Scientist: The surface this antibody Fv covers, on a Pseudomonas carrier domain-containing protein, takes in the target's N-terminal tip, its first helix and a helix near its C-terminus.

The target is: MTGNLIEQKIRHFFIEDMVKDNVRNAASTDELDLDSLDQTELRVFLDEDFGIKFSELPDIDPFTTIEEIVEFIQKHSRIETV

The starting Fv is: VH: QVQLQQWGAGLLKPSETLSLTCAVYGGSFRNVVWSWIRQPPGKGLEWIGEIDGSEGTNYNPSLKSRVTMSVDTSKNQFSLKVSSVTAADTAVYFCARVEVSGYGLDVWGKGTTVTVSS VL: QSVLTQPPSASGTPGQRVSISCSGSSSKHYSKFVWWYQQLPGTAPKLLIFLNDERPSGVPDRFSGSKSGTSASLAISGLRSEDEADYYCAADDRTNKEDVFGTGTKVTVL

Backbone model:
Amino acid sequence: MTGNLIEQKIRHFFIEDMVKDNVRNAASTDELDLDSLDQTELRVFLDEDFGIKFSELPDIDPFTTIEEIVEFIQKHSRIETV
Amino acid sequence: QVQLQQWGAGLLKPSETLSLTCAVYGGSFRNVVWSWIRQPPGKGLEWIGEIDGSEGTNYNPSLKSRVTMSVDTSKNQFSLKVSSVTAADTAVYFCARVEVSGYGLDVWGKGTTVTVSS
Amino acid sequence: QSVLTQPPSASGTPGQRVSISCSGSSSKHYSKFVWWYQQLPGTAPKLLIFLNDERPSGVPDRFSGSKSGTSASLAISGLRSEDEADYYCAADDRTNKEDVFGTGTKVTVL
């Protein structure tokens, strides 16, 4: 039920933090053409904002679309309750 | 255990503003998405909108011109306002929590009955 | 307006299996994931199934979910009188940036 807000956060990250202006008009299913540095920065963002520890996961294929990133977050995000 | 308590005015006249508040106990207020859902008498559930701790929002498109949600992190509360109410806004209103990890609406308030006189 | 269509009612006798469909438009507006909620009479809804087929802790395994294409299904096996409730599917509409509930199904135990 949070897929739309997750997408907004992902788009903000790409547009404002990574300065990927082409994301403004991309559909969630469009390929993003992320290079290896982009993938690294994305993984840091996912750890910091969604608590996803890639060191605790099996090898994950590089992300290619916003839709894949959103679905990945929905399956793997861990938010501590305290 | 996370619990939600909700309150607000239950009887309104047409054109007034509906205002409801939901308080969060026993859990983190940040890193969570908060929602309001309503249910007219004898009818199904209608999603009103959602808000996160940074006040990012999405609203039901049919309602968004009249809906405002807000967060007060100092009180662990979030609120709903619906302006210019009519009899069609008569419903039970629920606040609920949405976990980012894909659980959906996993904690619900008990509901507040709002009646708009006709 | 986005709509997830469910049958208005379903019924069975104790011990039977009841299935409830949830179908969206054939468009690509909805996410791949469906949630199911149970609403017992006079109560708030309760999460029953998330991410198509996963159960929260405390939900019996006689409740199961599935999704194929644009259609999702909730199944209740070993139907019991306490399963008499309203059931709603839900999904994210990505085009309109909204969450959508299904039309609801009243399950009656005969």
């Amino acid at each position: 039920m949070t897929g739309n807000l997750i997408e907004q956060k992902i788009r903000h990250f790409f547009i404002e933090d990574m300065v990927k202006d082409n994301v403004r008009n991309a559909a969630s299913t469009d390929e993003l053409d992320l290079d290896s540095l982009d993938q690294t920065e994305l993984r840091v963002f996912l750890d910091e904002d969604f608590g996803i520890k890639f060191s605790e996961l099996p090898d994950i294929d590089p992300f290619t679309t916003i839709e894949e990133i959103v679905e990945f977050i929905q399956k793997h995000s861990r938010i501590e309750t305290v | 255990q996370v619990q939600l308590q909700q309150w607000g005015a239950g009887l309104l006249k047409p054109s007034e503003t509906l205002s409801l508040t939901c308080a969060v106990y026993g859990g983190s207020f940040r890193n969570v998405v908060w929602s309001w859902i309503r249910q007219p008498p004898g009818k199904g559930l209608e999603w009103i909108g959602e808000i996160d701790g940074s006040e990012g929002t999405n609203y039901n498109p049919s309602l968004k011109s009249r809906v405002t949600m807000s967060v007060d992190t100092s009180k662990n509360q979030f609120s709903l306002k619906v302006s210019s109410v009519t009899a069609a806004d008569t419903a039970v209103y629920f606040c609920a929590r949405v976990e980012v990890s894909g659980y959906g609406l996993d904690v619900w308030g008990k509901g507040t009955t709002v009646t708009v006189s006709s | 307006q986005s709509v997830l269509t469910q049958p208005p009612s379903a019924s069975g006798t104790p011990g039977q299996r009841v299935s409830i469909s949830c179908s969206g438009s054939s468009s690509k507006h909805y996410s791949k994931f469906v949630w199911w909620y149970q609403q017992l009479p006079g109560t708030a809804p309760k999460l029953l199934i998330f991410l198509n087929d996963e159960r929260p802790s405390g939900v019996p395994d006689r409740f199961s979910g599935s999704k194929s294409g644009t259609s999702a299904s909730l199944a209740i096996s070993g139907l019991r009188s306490e399963d008499e409730a309203d059931y709603y599917c839900a999904a994210d509409d990505r085009t309109n940036k909204e969450d959508v509930f299904g039309t609801g199904t009243k399950v009656t135990v005969l």

Colleague: Numbering runs sequentially along each chain; H: and L: mark the antibody's heavy and light chains, and unprefixed residues are the target's. The light chain surrounds M1 and reaches E71, Q74 and K75, while the heavy chain covers T2, L5 and K9. All structures and binding effects here are computed, and would need confirming by experiment.

Scientist: What does L:R94L do? That CDR-L3 arginine only grazes N4, E7 and E67.

Colleague: Predicted affinity rises, and this mutant becomes the parent. Leucine makes little contact itself, but L:H29 gains a hydrogen bond to E67 while H:N58 loses one to Q8. The benefit may be indirect.

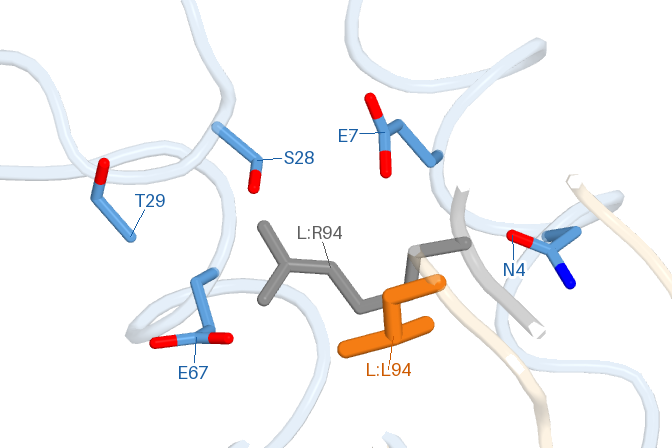
L:R94L near N4, E7, S28, T29 and E67, with the old side chain gray, the new one orange and target residues blue. These views use one predicted model apiece and draw its polar contacts as dashes; only those that persist from model to model count as bonds in the text.

Scientist: And L:K32P, where the CDR-L1 lysine rests against E71?

Colleague: Predicted binding is sharply reduced, and the antibody cannot be placed reliably. Proline removes a positive charge beside a glutamate and may also distort the loop.

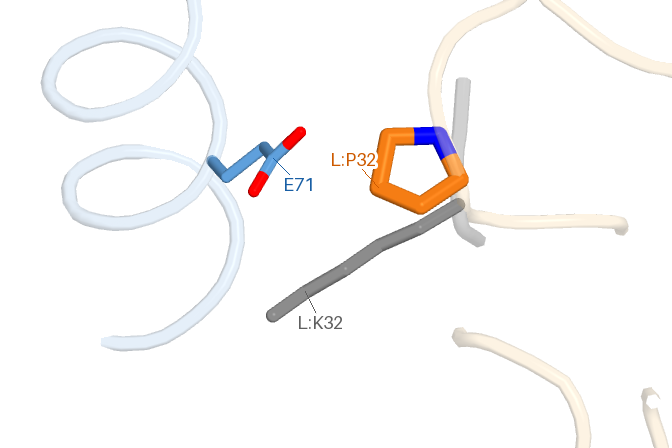
L:K32P beside E71.

Scientist: How about L:A90V with L:D99S? The alanine skims M1, and the aspartate lies against it.

Colleague: The pair is predicted to destabilize the complex greatly. Both new residues contact M1, and serine hydrogen-bonds to its backbone, so the contacts don't explain the loss.

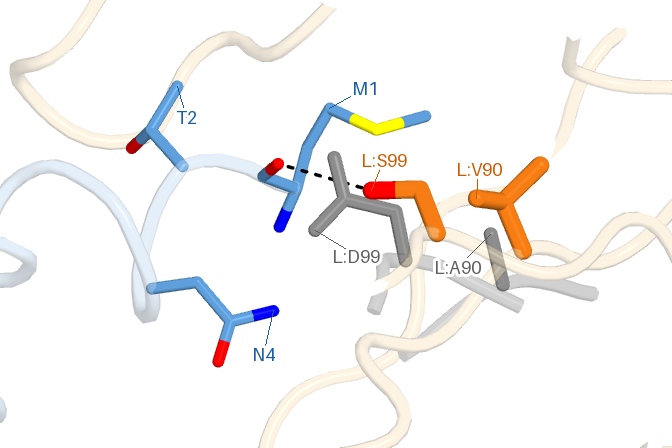
L:D99S and L:A90V with M1, T2 and N4.

Scientist: L:D93 hydrogen-bonds to N4 through its own backbone. What happens with L:D93S?

Colleague: Predicted affinity falls. That bond survives, and H:G102 gains a backbone bond with Q74. Perhaps the aspartate's side chain helps shape the loop.

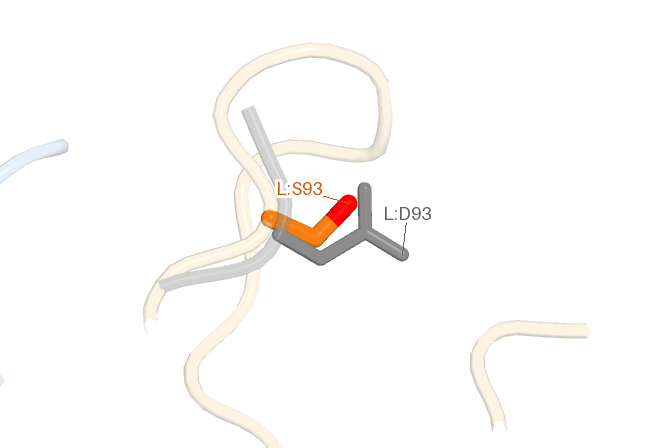
L:D93S, with no target residue near enough to draw.

Scientist: Suppose L:D93S comes with L:D92I. L:D92 sits against M1 and hydrogen-bonds to Q74 and the backbone of M1 and G3.

Colleague: That mutant is far less likely to bind, by the model, and has no dependable placement. Isoleucine's side chain cannot accept those hydrogen bonds, which probably adds to the cost of the serine.

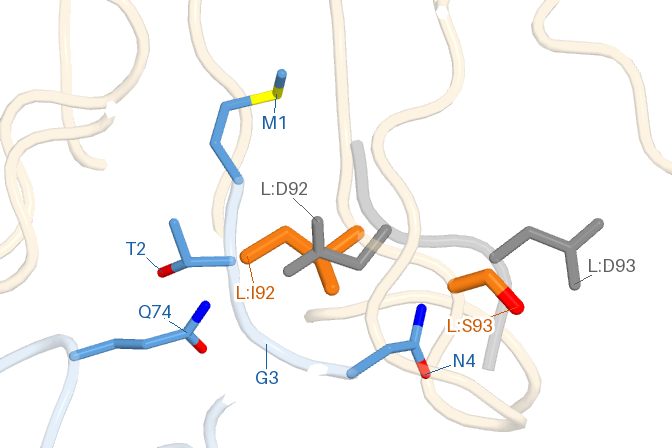
L:D92I and L:D93S overlaid on the parent's pose, with M1, T2, G3, N4 and Q74.

Scientist: What about H:G104L plus L:D99L? The glycine brushes M1, which the aspartate contacts more fully.

Colleague: Predicted affinity falls steeply, leaving the binding geometry uncertain. Two leucines may crowd the target's N-terminus, though neither can be blamed separately.

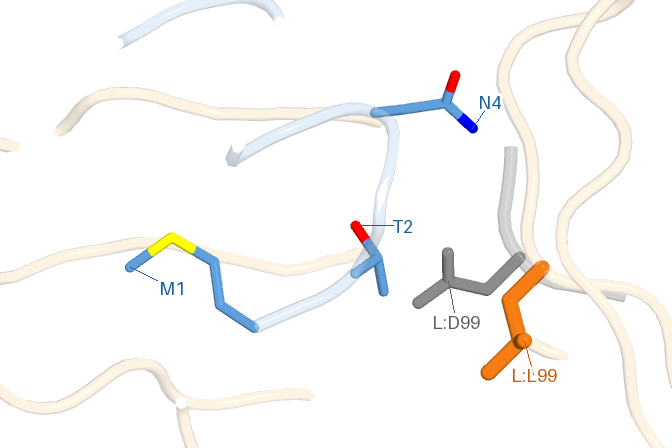
L:D99L near M1, T2 and N4.

Scientist: Take L:L94R with L:K97G. The leucine grazes N4 and E67; the lysine contacts N4 and forms a salt bridge with E7.

Colleague: Predicted binding is improved, and both changes carry forward. Arginine now hydrogen-bonds to N4 and the G3 backbone and takes over the E7 salt bridge, while L:E54 pairs with R78. Removing the lysine may help arginine settle there.

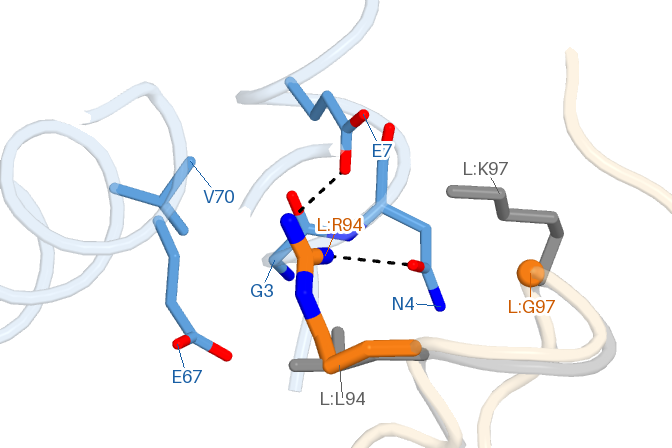
L:L94R and L:K97G with G3, N4, E7, E67 and V70.

Scientist: What of H:V98Q, H:S101T, L:K32R and L:A90L together? In the parent, valine meets T2, serine meets S77 and R78, lysine meets E71, and alanine skims M1.

Colleague: This is expected to be a much weaker binder. No trustworthy complex emerges. Every replacement is larger, so crowding is plausible, but no single cause is isolated.

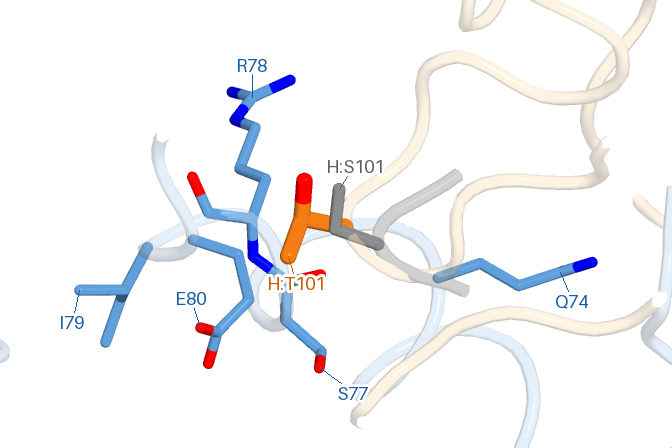
H:S101T overlaid on the parent's pose, with Q74, S77, R78, I79 and E80.

Scientist: And L:L51H with L:D92H? The leucine lightly contacts Q74, K75 and R78, and the aspartate bonds to M1, G3 and Q74.

Colleague: Predicted binding is greatly reduced, with no reliable arrangement to inspect. Both mutants replacing L:D92 fare badly, suggesting that its small carboxylate matters, although each carries another change.

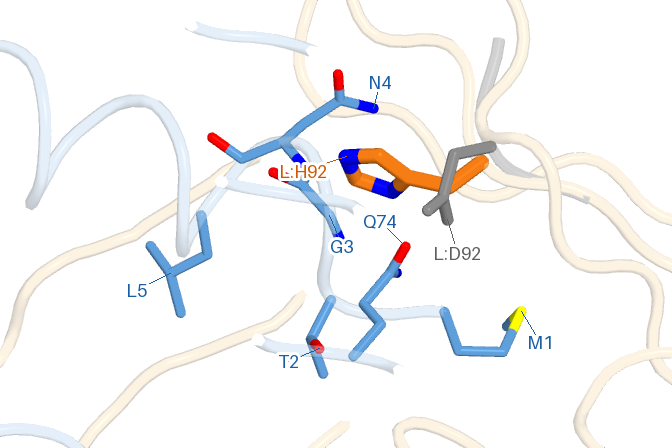
L:D92H overlaid on the parent's pose, with M1 through L5 and Q74.

Scientist: How does L:R94K with L:E98T fare? Arginine engages G3, N4 and E7, and the glutamate's backbone bonds to N4.

Colleague: Predicted affinity falls a long way. Threonine keeps the backbone bond, but lysine pairs with E67 in place of arginine's partners, and L:H29 loses its E67 bond. A single amine probably cannot reproduce the guanidinium group's spread of hydrogen bonds.

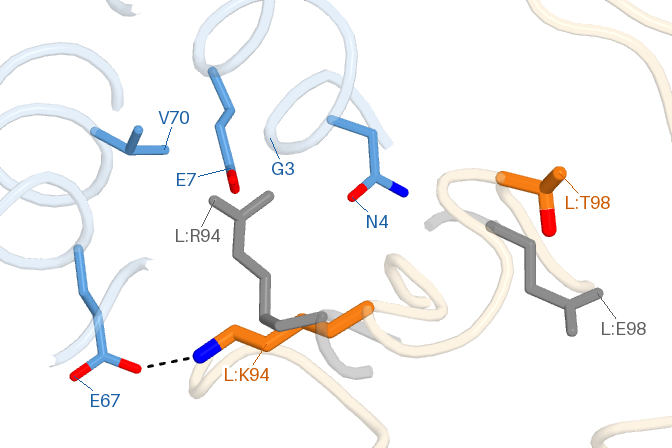
L:R94K and L:E98T with G3, N4, E7, E67 and V70.

Scientist: Consider H:D52L, H:V98A, H:Y103K and L:E54D. Aspartate touches L5 and pairs with K9, valine meets T2, tyrosine meets R78, and glutamate pairs with K75 and R78.

Colleague: Predicted binding is essentially unchanged, so the parent stays. Leucine keeps the L5 contact, but those salt bridges vanish and the new lysine finds no steady partner. Added contacts elsewhere, with L5, I6 and Q74, may compensate.

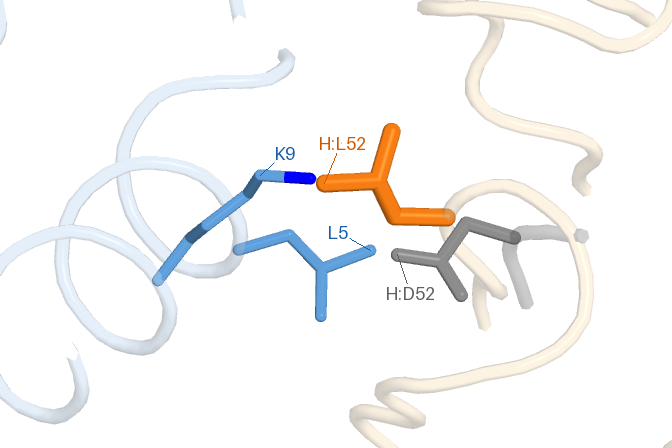
H:D52L beside L5 and K9.

Scientist: What about H:V33S, H:E50S, H:V100T and L:L51K? H:V33 contacts T2 and L5, H:E50 contacts L5, H:V100 meets F50, and L:L51 brushes Q74, K75 and R78.

Colleague: Together they are predicted to destabilize the complex. H:S33 only grazes L5, H:T100 lets go of F50, and the H:D52 salt bridge disappears. Polar replacements for the valines may suit these hydrophobic partners less well.

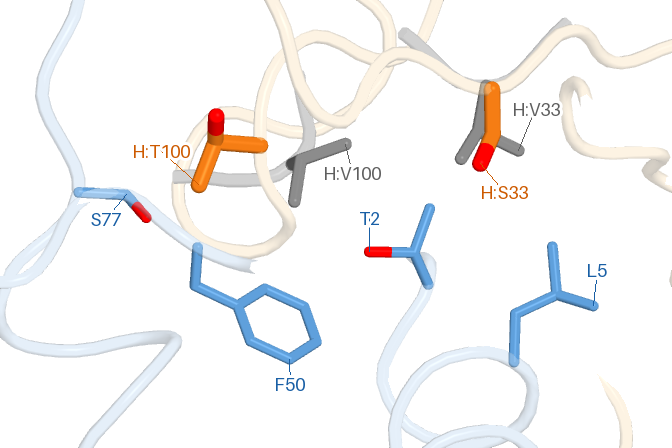
H:V100T and H:V33S with T2, L5, F50 and S77.

Scientist: And H:G102P with L:L51M? Glycine sits at the edge of Q74 and S77, and leucine has those same light contacts.

Colleague: By the model, this mutant is much less likely to bind. Methionine settles against K75, but H:S101 and L:E54 both lose R78. Proline may bend CDR-H3 unfavorably, though its effect isn't isolated.

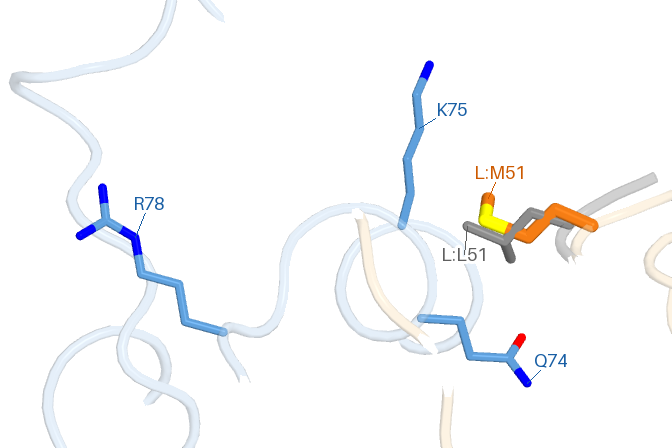
L:L51M near Q74, K75 and R78.

Scientist: What comes of H:G56I, H:G104S, L:F33Y and L:G97K? The glycines skim L5, M1 and N4 respectively, and phenylalanine lies against E71 and Q74.

Colleague: The set is predicted to stabilize the complex, making this the parent. Isoleucine covers L5 and K9, lysine regains the E7 salt bridge, and serine and tyrosine keep their predecessors' contacts. H:E50 now hydrogen-bonds to T2, and H:Y103 to M1, backbone to backbone. Better coverage of the N-terminal region may outweigh lost contacts, including one with F50, but no change earns the credit alone.

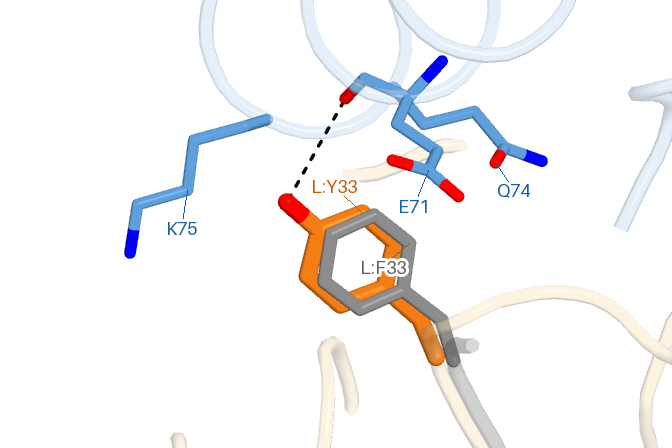
L:F33Y with E71, Q74 and K75.

Scientist: What about H:Y103K alone? In this parent, the tyrosine nestles among T2, I6, I73, Q74 and S77, hydrogen-bonding to M1 and S77.

Colleague: A weaker binder is expected. Lysine makes no lasting target contact, and H:V33 and H:E50 lose T2. The ring probably fills a site that a flexible, charged chain suits poorly. When this change appears in the earlier, neutral combination, tyrosine has only R78 to lose, which may explain the difference.

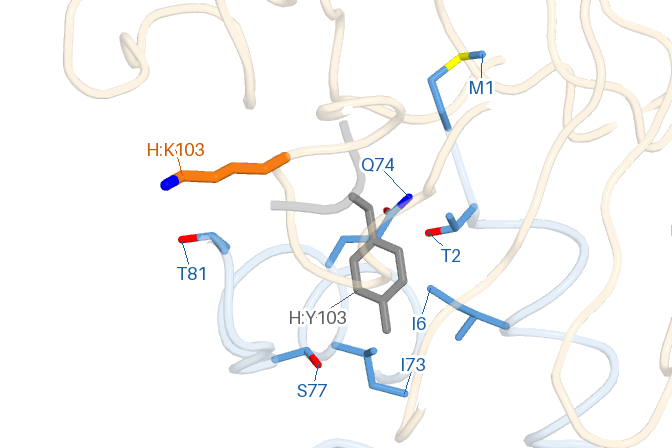
H:Y103K with M1, T2, I6, I73, Q74, S77 and T81.

Scientist: Which design comes out best overall?

Colleague: The current parent, whose predicted binding is greatly improved over the start. With L:R94 and L:K97 both restored, its net changes are H:G56I, H:G104S and L:F33Y.

Its sequence is: VH: QVQLQQWGAGLLKPSETLSLTCAVYGGSFRNVVWSWIRQPPGKGLEWIGEIDGSEITNYNPSLKSRVTMSVDTSKNQFSLKVSSVTAADTAVYFCARVEVSGYSLDVWGKGTTVTVSS VL: QSVLTQPPSASGTPGQRVSISCSGSSSKHYSKYVWWYQQLPGTAPKLLIFLNDERPSGVPDRFSGSKSGTSASLAISGLRSEDEADYYCAADDRTNKEDVFGTGTKVTVL

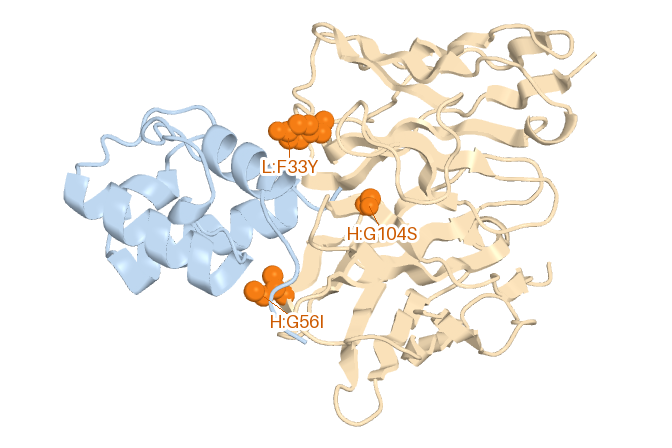
The whole final complex, target pale blue and binder pale orange, with side chains that differ from the start as orange spheres.

Scientist: So what does this target want from a binder?

Colleague: The predictions favor enclosing its N-terminus, with aspartates at L:92 and L:99 bonding to the backbone and L:W35 against M1, and keeping the neighboring aspartate at L:93. They favor arginine at L:94 where it can reach N4, E7 and E67, lysine at L:32 beside E71, and tyrosine at H:103 between the helices. Hydrophobic coverage of L5, as from H:I56, also appears useful, though the evidence comes from combined changes.

They argue against proline at L:32 and probably H:102, bulky residues crowding M1, and polar replacements for the contacting valines. The salt bridges from H:D52 and L:E54 look more negotiable than the hydrogen bonds around the target's N-terminus.